Researcher: The target is the Dna-J like membrane chaperone protein from Gammaproteobacteria.

Target sequence: MHSLAAVISSKTGGGNWQQAQRGPTLEDACNVLGVKPTDDATTIKRAYRKLMSEHHPDKLVAKGLPPEMMEMAKQKAQEIQQAYELIKQQKGFK

Starting minibinder sequence: MARELIREMRRILRAPGISRRSRRRIRRYIREIRRARRPSAYMLISIFMSVMLAIIDDNGDSEAQNRLTRILMKV

Computed backbone of the complex, before any changes:
């Protein structure tokens, strides 16, 4: 299963979706957040908050997980943010 | 790197839409970074993600979140 980050890298070479000839789909972004394209802004923001909180470094340390997961937390935060921005932009909410 | 984060957090403090509670927290984060001679990656990443969550909780500007994410990837 392709991650949104992998799709973005293969298509843009620099992480700028607006310059890509064809970027990731709304479906791809919704899969990242675990939401449906028909979900409202409140549901999508709640999913964003849940995922960002789950990958927060303080949560990882409190659970006794290894410090090297900090790099994974950074990459997950980027993935979550990029998905949220694409959904927000295509659905037209603030 | 810490300088970029502080600059962005100060921009967020000047924008509308962030609650007084979140503003107080962000000012505290700025002080923590400035007191540290060499802020650890853990400290910087933790502060980044906490600010991201404050912005979404206050329905703040996602452009600030995008700028923060770009800074985060440099850490």
């Amino acid at each position: 299963m392709h991650s949104l980050a992998a799709v973005i890298s293969s298509k843009t070479g620099g992480g700028n979706w607006q310059q890509a000839q064809r970027g990731p789909t709304l479906e791809d972004a919704c899969n990242v957040l675990g939401v449906k394209p028909t979900d409202d802004a409140t549901t999508i923001k709640r999913a964003y908050r849940k995922l960002m909180s789950e990958h927060h470094p303080d949560k990882l340390v409190a659970k006794g997980l290894p410090p090297e997961m900090m790099e994974m937390a950074k990459q997950k935060a980027q993935e979550i943010q990029q998905a949220y921005e694409l959904i927000k932009q295509q659905k037209g909410f603030k | 790197m810490a300088r970029e984060l502080i600059r962005e957090m100060r921009r967020i403090l000047r924008a509308p839409g962030i609650s007084r509670r979140s503003r107080r927290r962000i000012r505290r984060y700025i002080r923590e970074i400035r007191r540290a001679r060499r802020p650890s990656a853990y400290m910087l990443i933790s502060i980044f993600m906490s600010v991201m969550l404050a912005i979404i909780d206050d329905n703040g500007d996602s452009e600030a979140q995008n700028r923060l994410t770009r800074i985060l990837m440099k850490v």

The structures and binding effects discussed here may be plausible, but all are computed rather than measured.

What happens when binder leucine 53 goes to serine and asparagine 66 to tyrosine?

Modeller: The predicted effect is strongly negative. In the starting design, binder Leu53 on helix 3 rests against target Arg49 and Met52, while binder Asn66 on helix 4 hydrogen-bonds to target Gln81. The mutant has no reliable bound pose. Losing leucine's nonpolar bulk may matter, but either mutation could be responsible. The starting design remains the template, the best design so far, on which the next mutant is built.

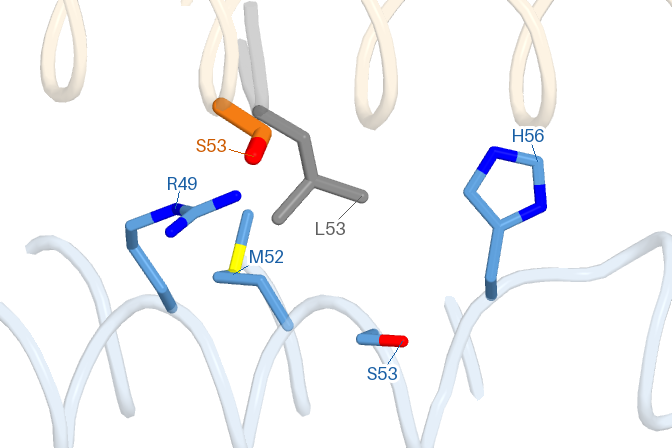
Leucine 53 to serine near target Arg49 and Met52, with the old side chain gray, the new one orange and target residues blue. Each close-up shows one of several predicted models, with close polar atoms joined by dashes; the text follows the consensus of the predictions, so the two can differ.

Researcher: What about methionine 49 to glutamine in the binder?

Modeller: That has a negative predicted effect. Binder Met49, on helix 3, nestles among target Met52, His55, His56, Pro57 and Ala77. Glutamine keeps only Met52 and His56 from that group, though it adds a hydrogen bond to the histidine. Binder Met52 and Leu53 also lose touch with target Met52. A polar amide probably suits this largely nonpolar pocket less well.

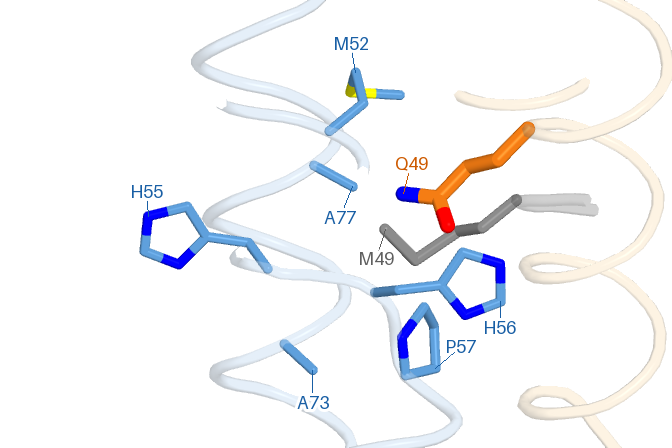
Methionine 49 to glutamine, with target Met52, His55, His56, Pro57 and Ala77.

Researcher: And isoleucine 45 to arginine?

Modeller: The predicted effect is negative, and large. Binder Ile45, also on helix 3, lies against target Pro57, Met70 and Lys74. With arginine, the binder cannot be placed with confidence. A long, positively charged side chain is likely a poor match for a nonpolar patch bordered by lysine.

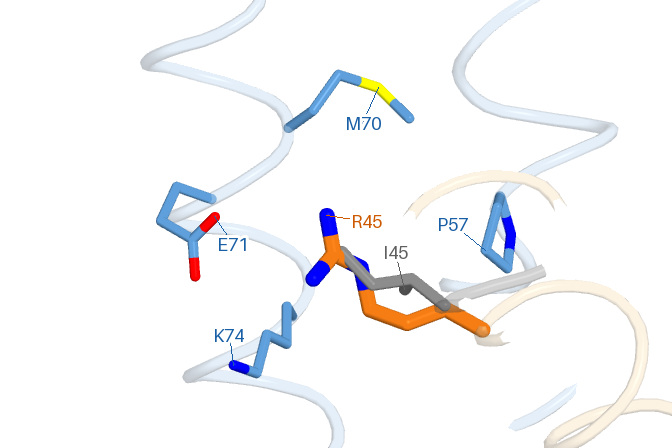
Isoleucine 45 to arginine beside target Pro57, Met70 and Lys74.

Researcher: How does glycine 60 to aspartate fare?

Modeller: Its predicted effect is positive, and this mutant becomes the template. Binder Gly60, in the loop between helices 3 and 4, has no lasting contact with the target. Aspartate forms salt bridges with target Lys45 and Lys88 and a hydrogen bond to target Tyr84. Placing a negative charge between the lysines appears to outweigh the loss of binder Asn66's hydrogen bond to target Gln81.

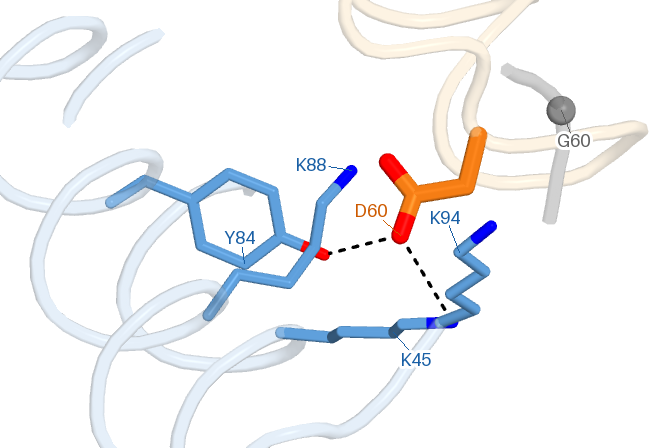
Glycine 60 to aspartate among target Lys45, Tyr84, Lys88 and Lys94.

Researcher: What does isoleucine 56 to methionine do?

Modeller: The predicted effect is about neutral, so the template keeps isoleucine. Binder Ile56, late in helix 3, touches target Lys45, Tyr48 and Tyr84. Methionine keeps these and adds target Arg49, while binder Ser46 loses its hydrogen bond to target Asp58. The site seems to tolerate this flexible nonpolar side chain without benefiting.

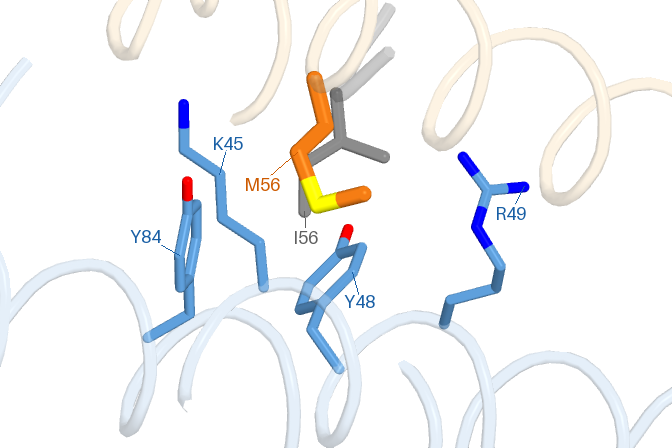
Isoleucine 56 to methionine, with target Lys45, Tyr48, Arg49 and Tyr84.

Researcher: Suppose the binder takes methionine 1 to proline, methionine 52 to leucine and asparagine 66 to tyrosine.

Modeller: Together they have a positive predicted effect, and all three enter the template. Binder position 1 has no stable target contact before or after, and position 66 gives up a faint one with target Glu85. Binder Met52 sits against target Met52 and Gln81, whereas leucine only grazes those and target Tyr48. Binder Gln65 gains a hydrogen bond to target Lys88, but the contacts do not clearly explain the improvement, and no single mutation can take credit.

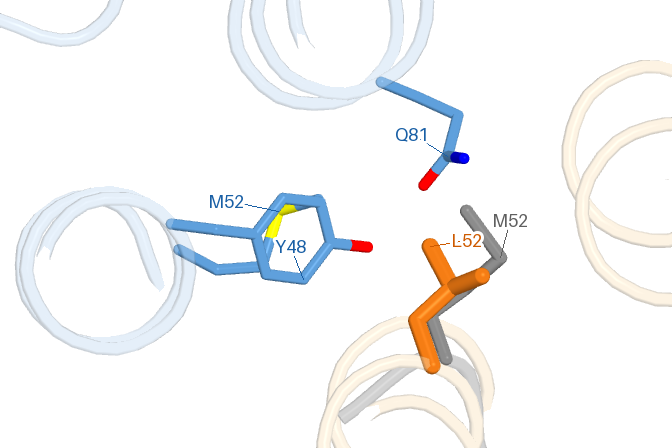
Binder methionine 52 to leucine near target Tyr48, Met52 and Gln81.

Researcher: What comes of serine 46 to valine?

Modeller: A strongly negative predicted effect. Binder Ser46, on helix 3, hydrogen-bonds to target Asp58 and has a backbone hydrogen bond with target His56. The mutant yields no dependable complex. Valine lacks the hydroxyl and adds a branch, so it may both remove a bond and crowd a close approach.

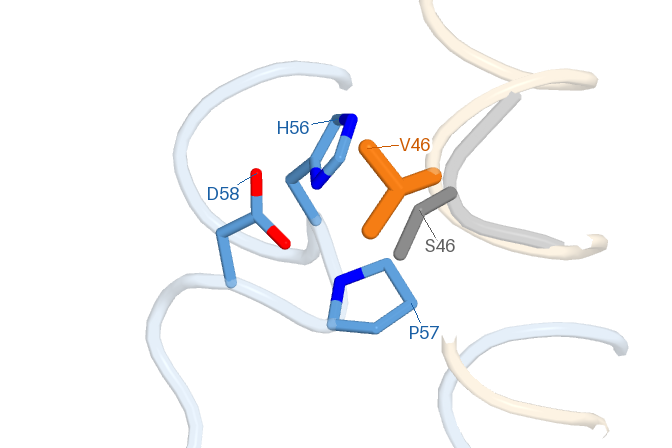
Serine 46 to valine, overlaid on the template's pose, with target His56, Pro57 and Asp58.

Researcher: And phenylalanine 48 to tryptophan with glutamine 65 to phenylalanine?

Modeller: For that pair the predicted effect is strongly negative. Binder Phe48 has no persistent contact, while tryptophan reaches target Met52 and Gln81. On helix 4, binder position 65 trades hydrogen bonds to target Gln81 and Lys88 for contact with target Tyr48 and Tyr84. Binder Asp60 and Ser62 lose some contacts too. The new aromatic bulk may disturb this polar network, though the mutations' shares cannot be separated.

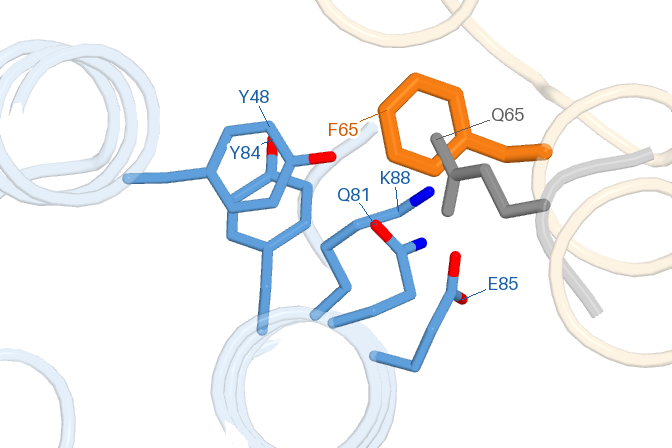
Glutamine 65 to phenylalanine amid target Tyr48, Gln81, Tyr84 and Lys88.

Researcher: What about serine 62 to tryptophan?

Modeller: The predicted effect is negative. Binder Ser62, early in helix 4, hydrogen-bonds to target Glu85 and Lys88. Tryptophan merely brushes them, and binder Gln65 loses its bond to that lysine. These charged residues seem better served by a small hydroxyl side chain.

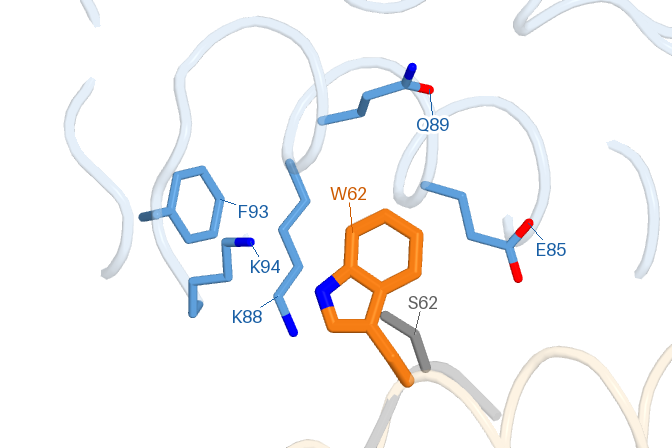
Serine 62 to tryptophan beside target Glu85 and Lys88.

Researcher: How about methionine 49 to arginine, aspartate 58 to alanine and glutamine 65 to valine, all in the binder?

Modeller: The predicted effect is heavily negative. No trustworthy pose emerges, so the new contacts are unknown. In the template, binder Met49 fills the pocket by target His56, binder Gln65 bonds to target Gln81 and Lys88, and binder Asp58 has no regular partner on the target. Burying a charge in the pocket is a plausible cause, but it is not isolated here.

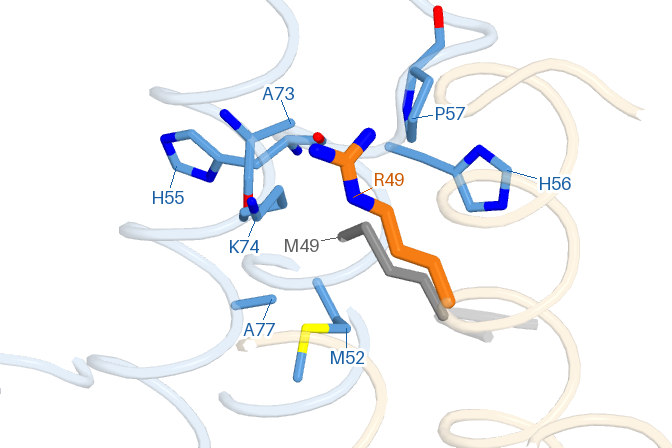
Methionine 49 to arginine, superimposed on the template's pose, with target Met52, His56, Pro57 and Ala77.

Researcher: Take tyrosine 42 to valine, leucine 72 to glutamate and valine 75 to aspartate.

Modeller: Their combined predicted effect is strongly negative. Binder Tyr42 on helix 3 covers target Pro57 and Met70 and hydrogen-bonds to target Asp58. Binder Leu72 on helix 4 leans on target Lys74, which the binder's terminal Val75 just skims. The mutant has no convincing placement, perhaps because it gives up packing on both helices at once. Offering acidic side chains near the lysine does not rescue it.

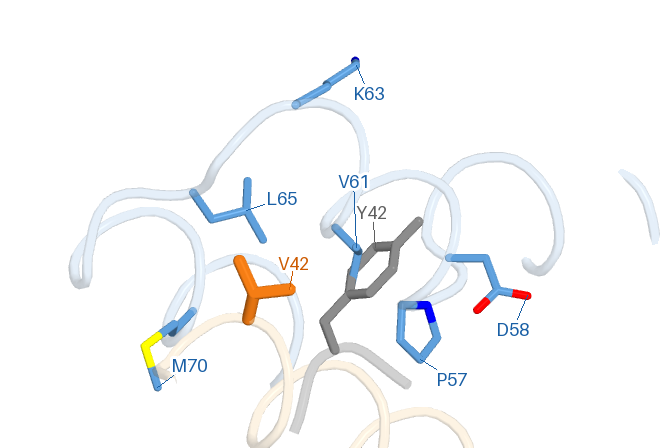
Tyrosine 42 to valine, with target Pro57, Asp58, Val61 and Met70.

Researcher: And leucine 72 to tyrosine alone?

Modeller: It has a large negative predicted effect. Tyrosine retains leucine's contact with target Lys74 and adds target Ala77 and Gln78. Meanwhile binder Met49 loses target Ala77, binder Ile56 loses target Tyr84, and binder Gln65 loses its bond to target Gln81. The bigger ring may gain its contacts at the expense of the wider fit.

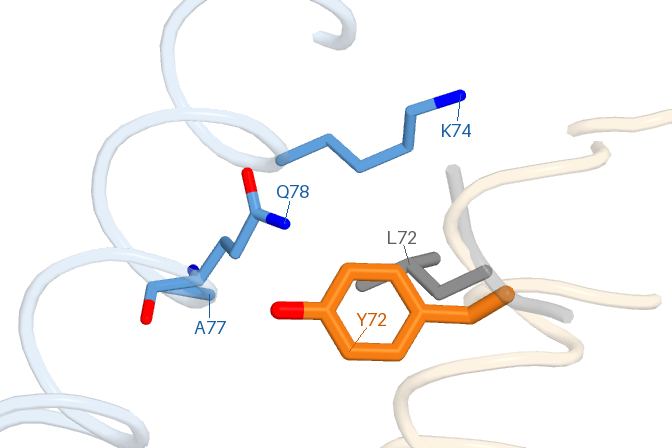
Leucine 72 to tyrosine near target Lys74, Ala77 and Gln78.

Researcher: What happens with leucine 53 to asparagine plus glutamine 65 to asparagine?

Modeller: The predicted effect is strongly negative, and the bound arrangement becomes uncertain. Binder Leu53, which meets target Arg49 and Met52, turns polar, while the shorter amide at binder position 65 might not reach target Gln81 and Lys88. Both polar replacements of Leu53 fare badly, suggesting a need for nonpolar packing, although each comes with another mutation.

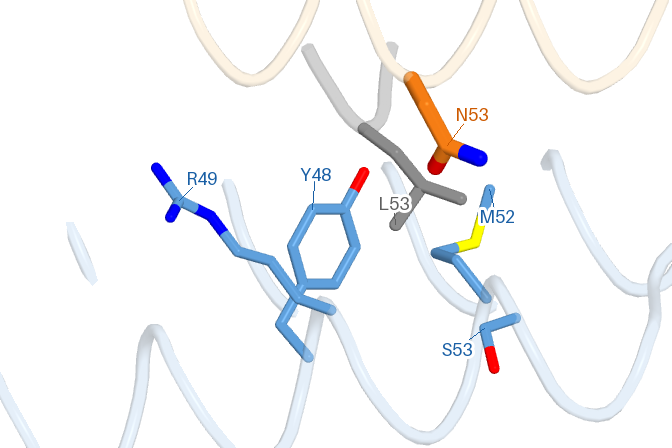
Leucine 53 to asparagine, with target Tyr48, Arg49, Met52 and Ser53.

Researcher: What does isoleucine 45 to leucine give?

Modeller: A strongly negative predicted effect. Leucine touches target Pro57, Met70 and Lys74 just as isoleucine does, so the local contacts do not explain it. Farther off, binder Asp60, Ser62 and Gln65 shed interactions with target Lys88, Glu85 and Gln81, respectively. Isoleucine's particular shape may help seat the whole binder.

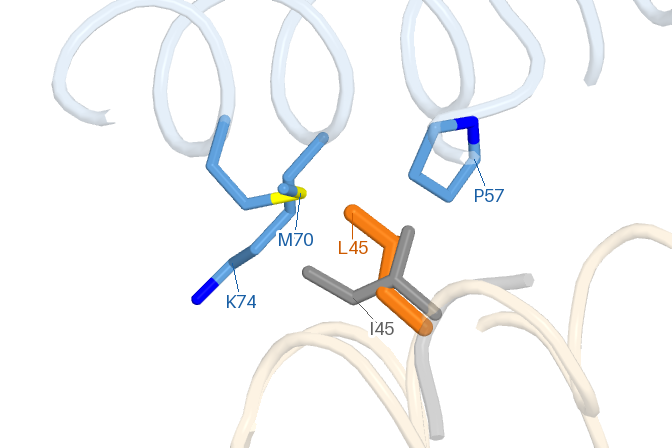
Isoleucine 45 to leucine against target Pro57, Met70 and Lys74.

Researcher: And methionine 49 to glutamate with isoleucine 56 to leucine?

Modeller: Here the predicted effect is negative by a wide margin. Glutamate hydrogen-bonds to target Ser53, but keeps only target His56 from methionine's pocket and sits near the like charge of target Asp58. Binder Ser46 and Ser50 lose their bonds to that histidine. Binder Leu56 preserves isoleucine's partners and adds target Arg49, so glutamate is the likelier cause, though that is an inference.

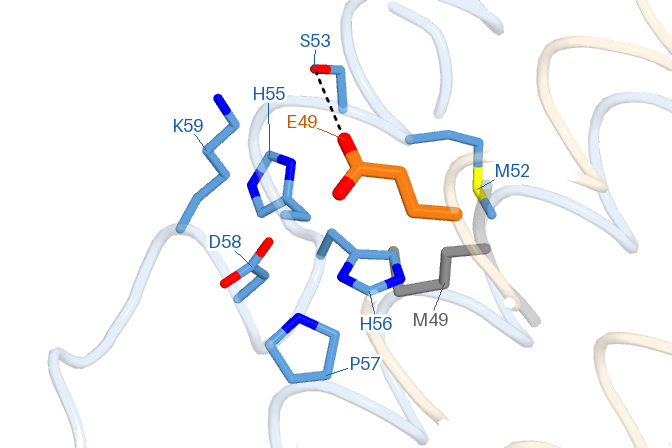
Methionine 49 to glutamate near target Ser53, His56 and Asp58.

Researcher: How do isoleucine 56 to valine and aspartate 60 to glutamate fare together?

Modeller: Their predicted effect is strongly negative. Valine holds on to target Tyr48 but loses target Lys45 and Tyr84. Glutamate forfeits aspartate's salt bridges to target Lys45 and Lys88 and its bond to Tyr84, leaving only a glancing contact with target Lys94. Both mutations preserve chemical character, so side-chain length probably matters at one or both positions.

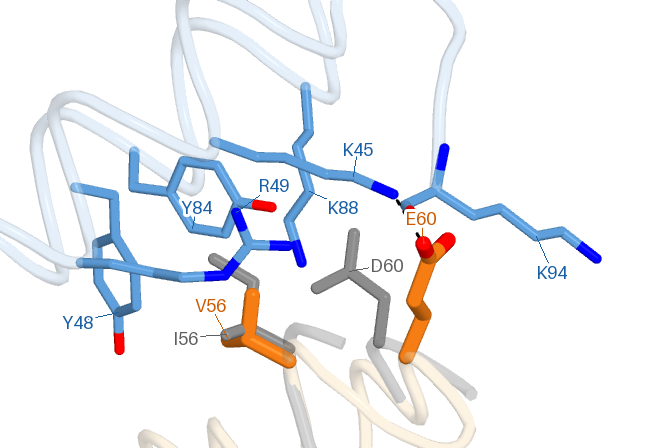
Isoleucine 56 to valine and aspartate 60 to glutamate, with target Lys45, Tyr48, Tyr84, Lys88 and Lys94.

Researcher: What about methionine 49 to phenylalanine with tyrosine 66 to asparagine?

Modeller: The predicted effect is positive, and the template takes both. Phenylalanine keeps all of methionine's pocket partners and also reaches target Ala73. Binder position 66, without a stable contact as tyrosine, returns to its starting asparagine and hydrogen-bonds to target Gln81. Binder Asp60 does lose its salt bridge to target Lys45. A fuller pocket, the restored bond or both could account for the gain.

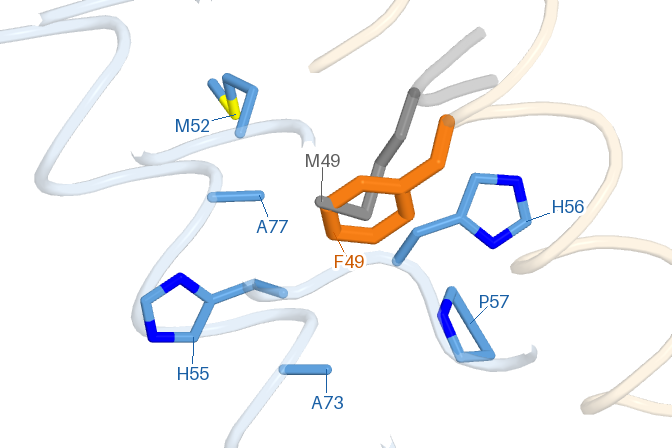
Methionine 49 to phenylalanine among target Met52, His55, His56, Pro57, Ala73 and Ala77.

Researcher: And serine 62 to tyrosine?

Modeller: That mutant's predicted effect is negative. Tyrosine lies along target Glu85 and Lys88 and still hydrogen-bonds to the glutamate, but lacks serine's bond to the lysine. As with tryptophan, a ring seems a poor substitute for a small side chain that bonds to both.

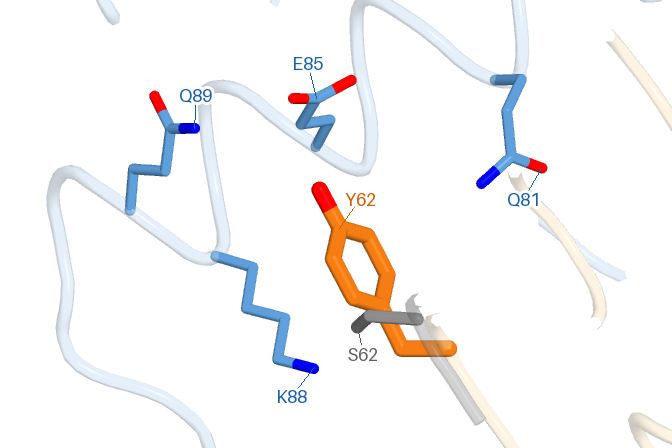
Serine 62 to tyrosine next to target Glu85 and Lys88.

Researcher: What of isoleucine 56 to aspartate, aspartate 60 to leucine and methionine 73 to threonine?

Modeller: The predicted effect is strongly negative. Where binder Ile56 rests on target Lys45, Tyr48 and Arg49, aspartate makes salt bridges to both basic residues and bonds to target Tyr84. But binder Leu60 loses all of aspartate's contacts, including the salt bridge to target Lys88. On helix 4, binder Met73's packing against target Lys74 and Gln78 gives way to a backbone hydrogen bond with Lys74. The new salt bridges apparently cannot offset the combined losses.

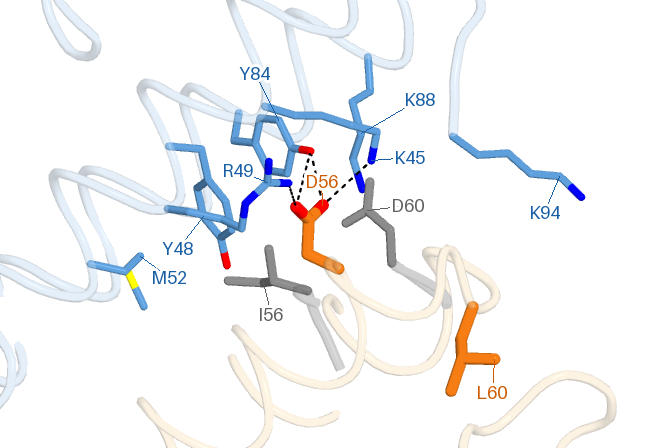
Isoleucine 56 to aspartate and aspartate 60 to leucine, with target Lys45, Arg49, Tyr84 and Lys88.

Researcher: Which design is best overall?

Modeller: The template carrying methionine 1 to proline, methionine 49 to phenylalanine, methionine 52 to leucine and glycine 60 to aspartate. Relative to the start, the predicted effect is strongly positive, and the interface is modelled with confidence.

Its sequence: PARELIREMRRILRAPGISRRSRRRIRRYIREIRRARRPSAYMLISIFFSVLLAIIDDNDDSEAQNRLTRILMKV

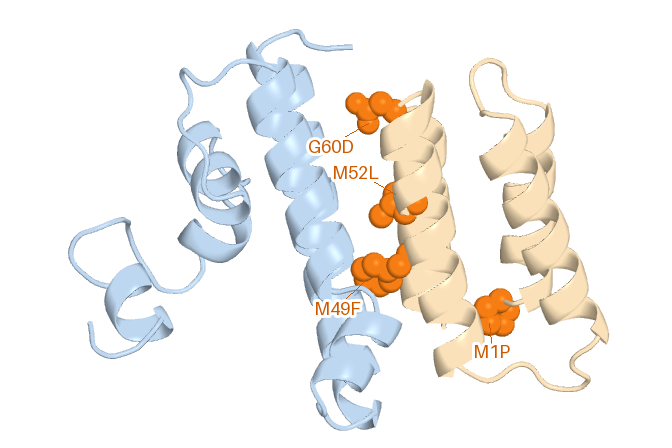
The whole final complex, with the target pale blue, the binder pale orange and side chains that differ from the start as orange spheres.

Researcher: What does this target want from a binder?

Modeller: The predictions favor a closely fitted nonpolar face on binder helix 3. That means isoleucine at 45, where even leucine fares badly, and phenylalanine or methionine at 49, in the pocket around target Met52, His56 and Pro57. Isoleucine or methionine suits binder position 56. Binder Tyr42 and Leu53 also look worth keeping, though that evidence comes from combined mutations. On helix 4, binder Leu72 and Met73 supply packing against target Lys74.

Around that face, the predictions favor short polar side chains: binder Ser46 for target Asp58, binder Asp60 for target Tyr84 and Lys88, and binder Ser62 for target Glu85 and Lys88. The best design also pairs binder Ser50, Asp57, Gln65 and Asn66 with target His56, Arg49, Tyr48 and Gln81, respectively.

They disfavor polar or charged replacements at binder positions 45 and 49, and probably 53, along with valine at 46 and aromatic rings at 62 or 72. An added contact is not enough by itself, since several mutants gain one while losing interactions elsewhere, and their predicted binding is worse.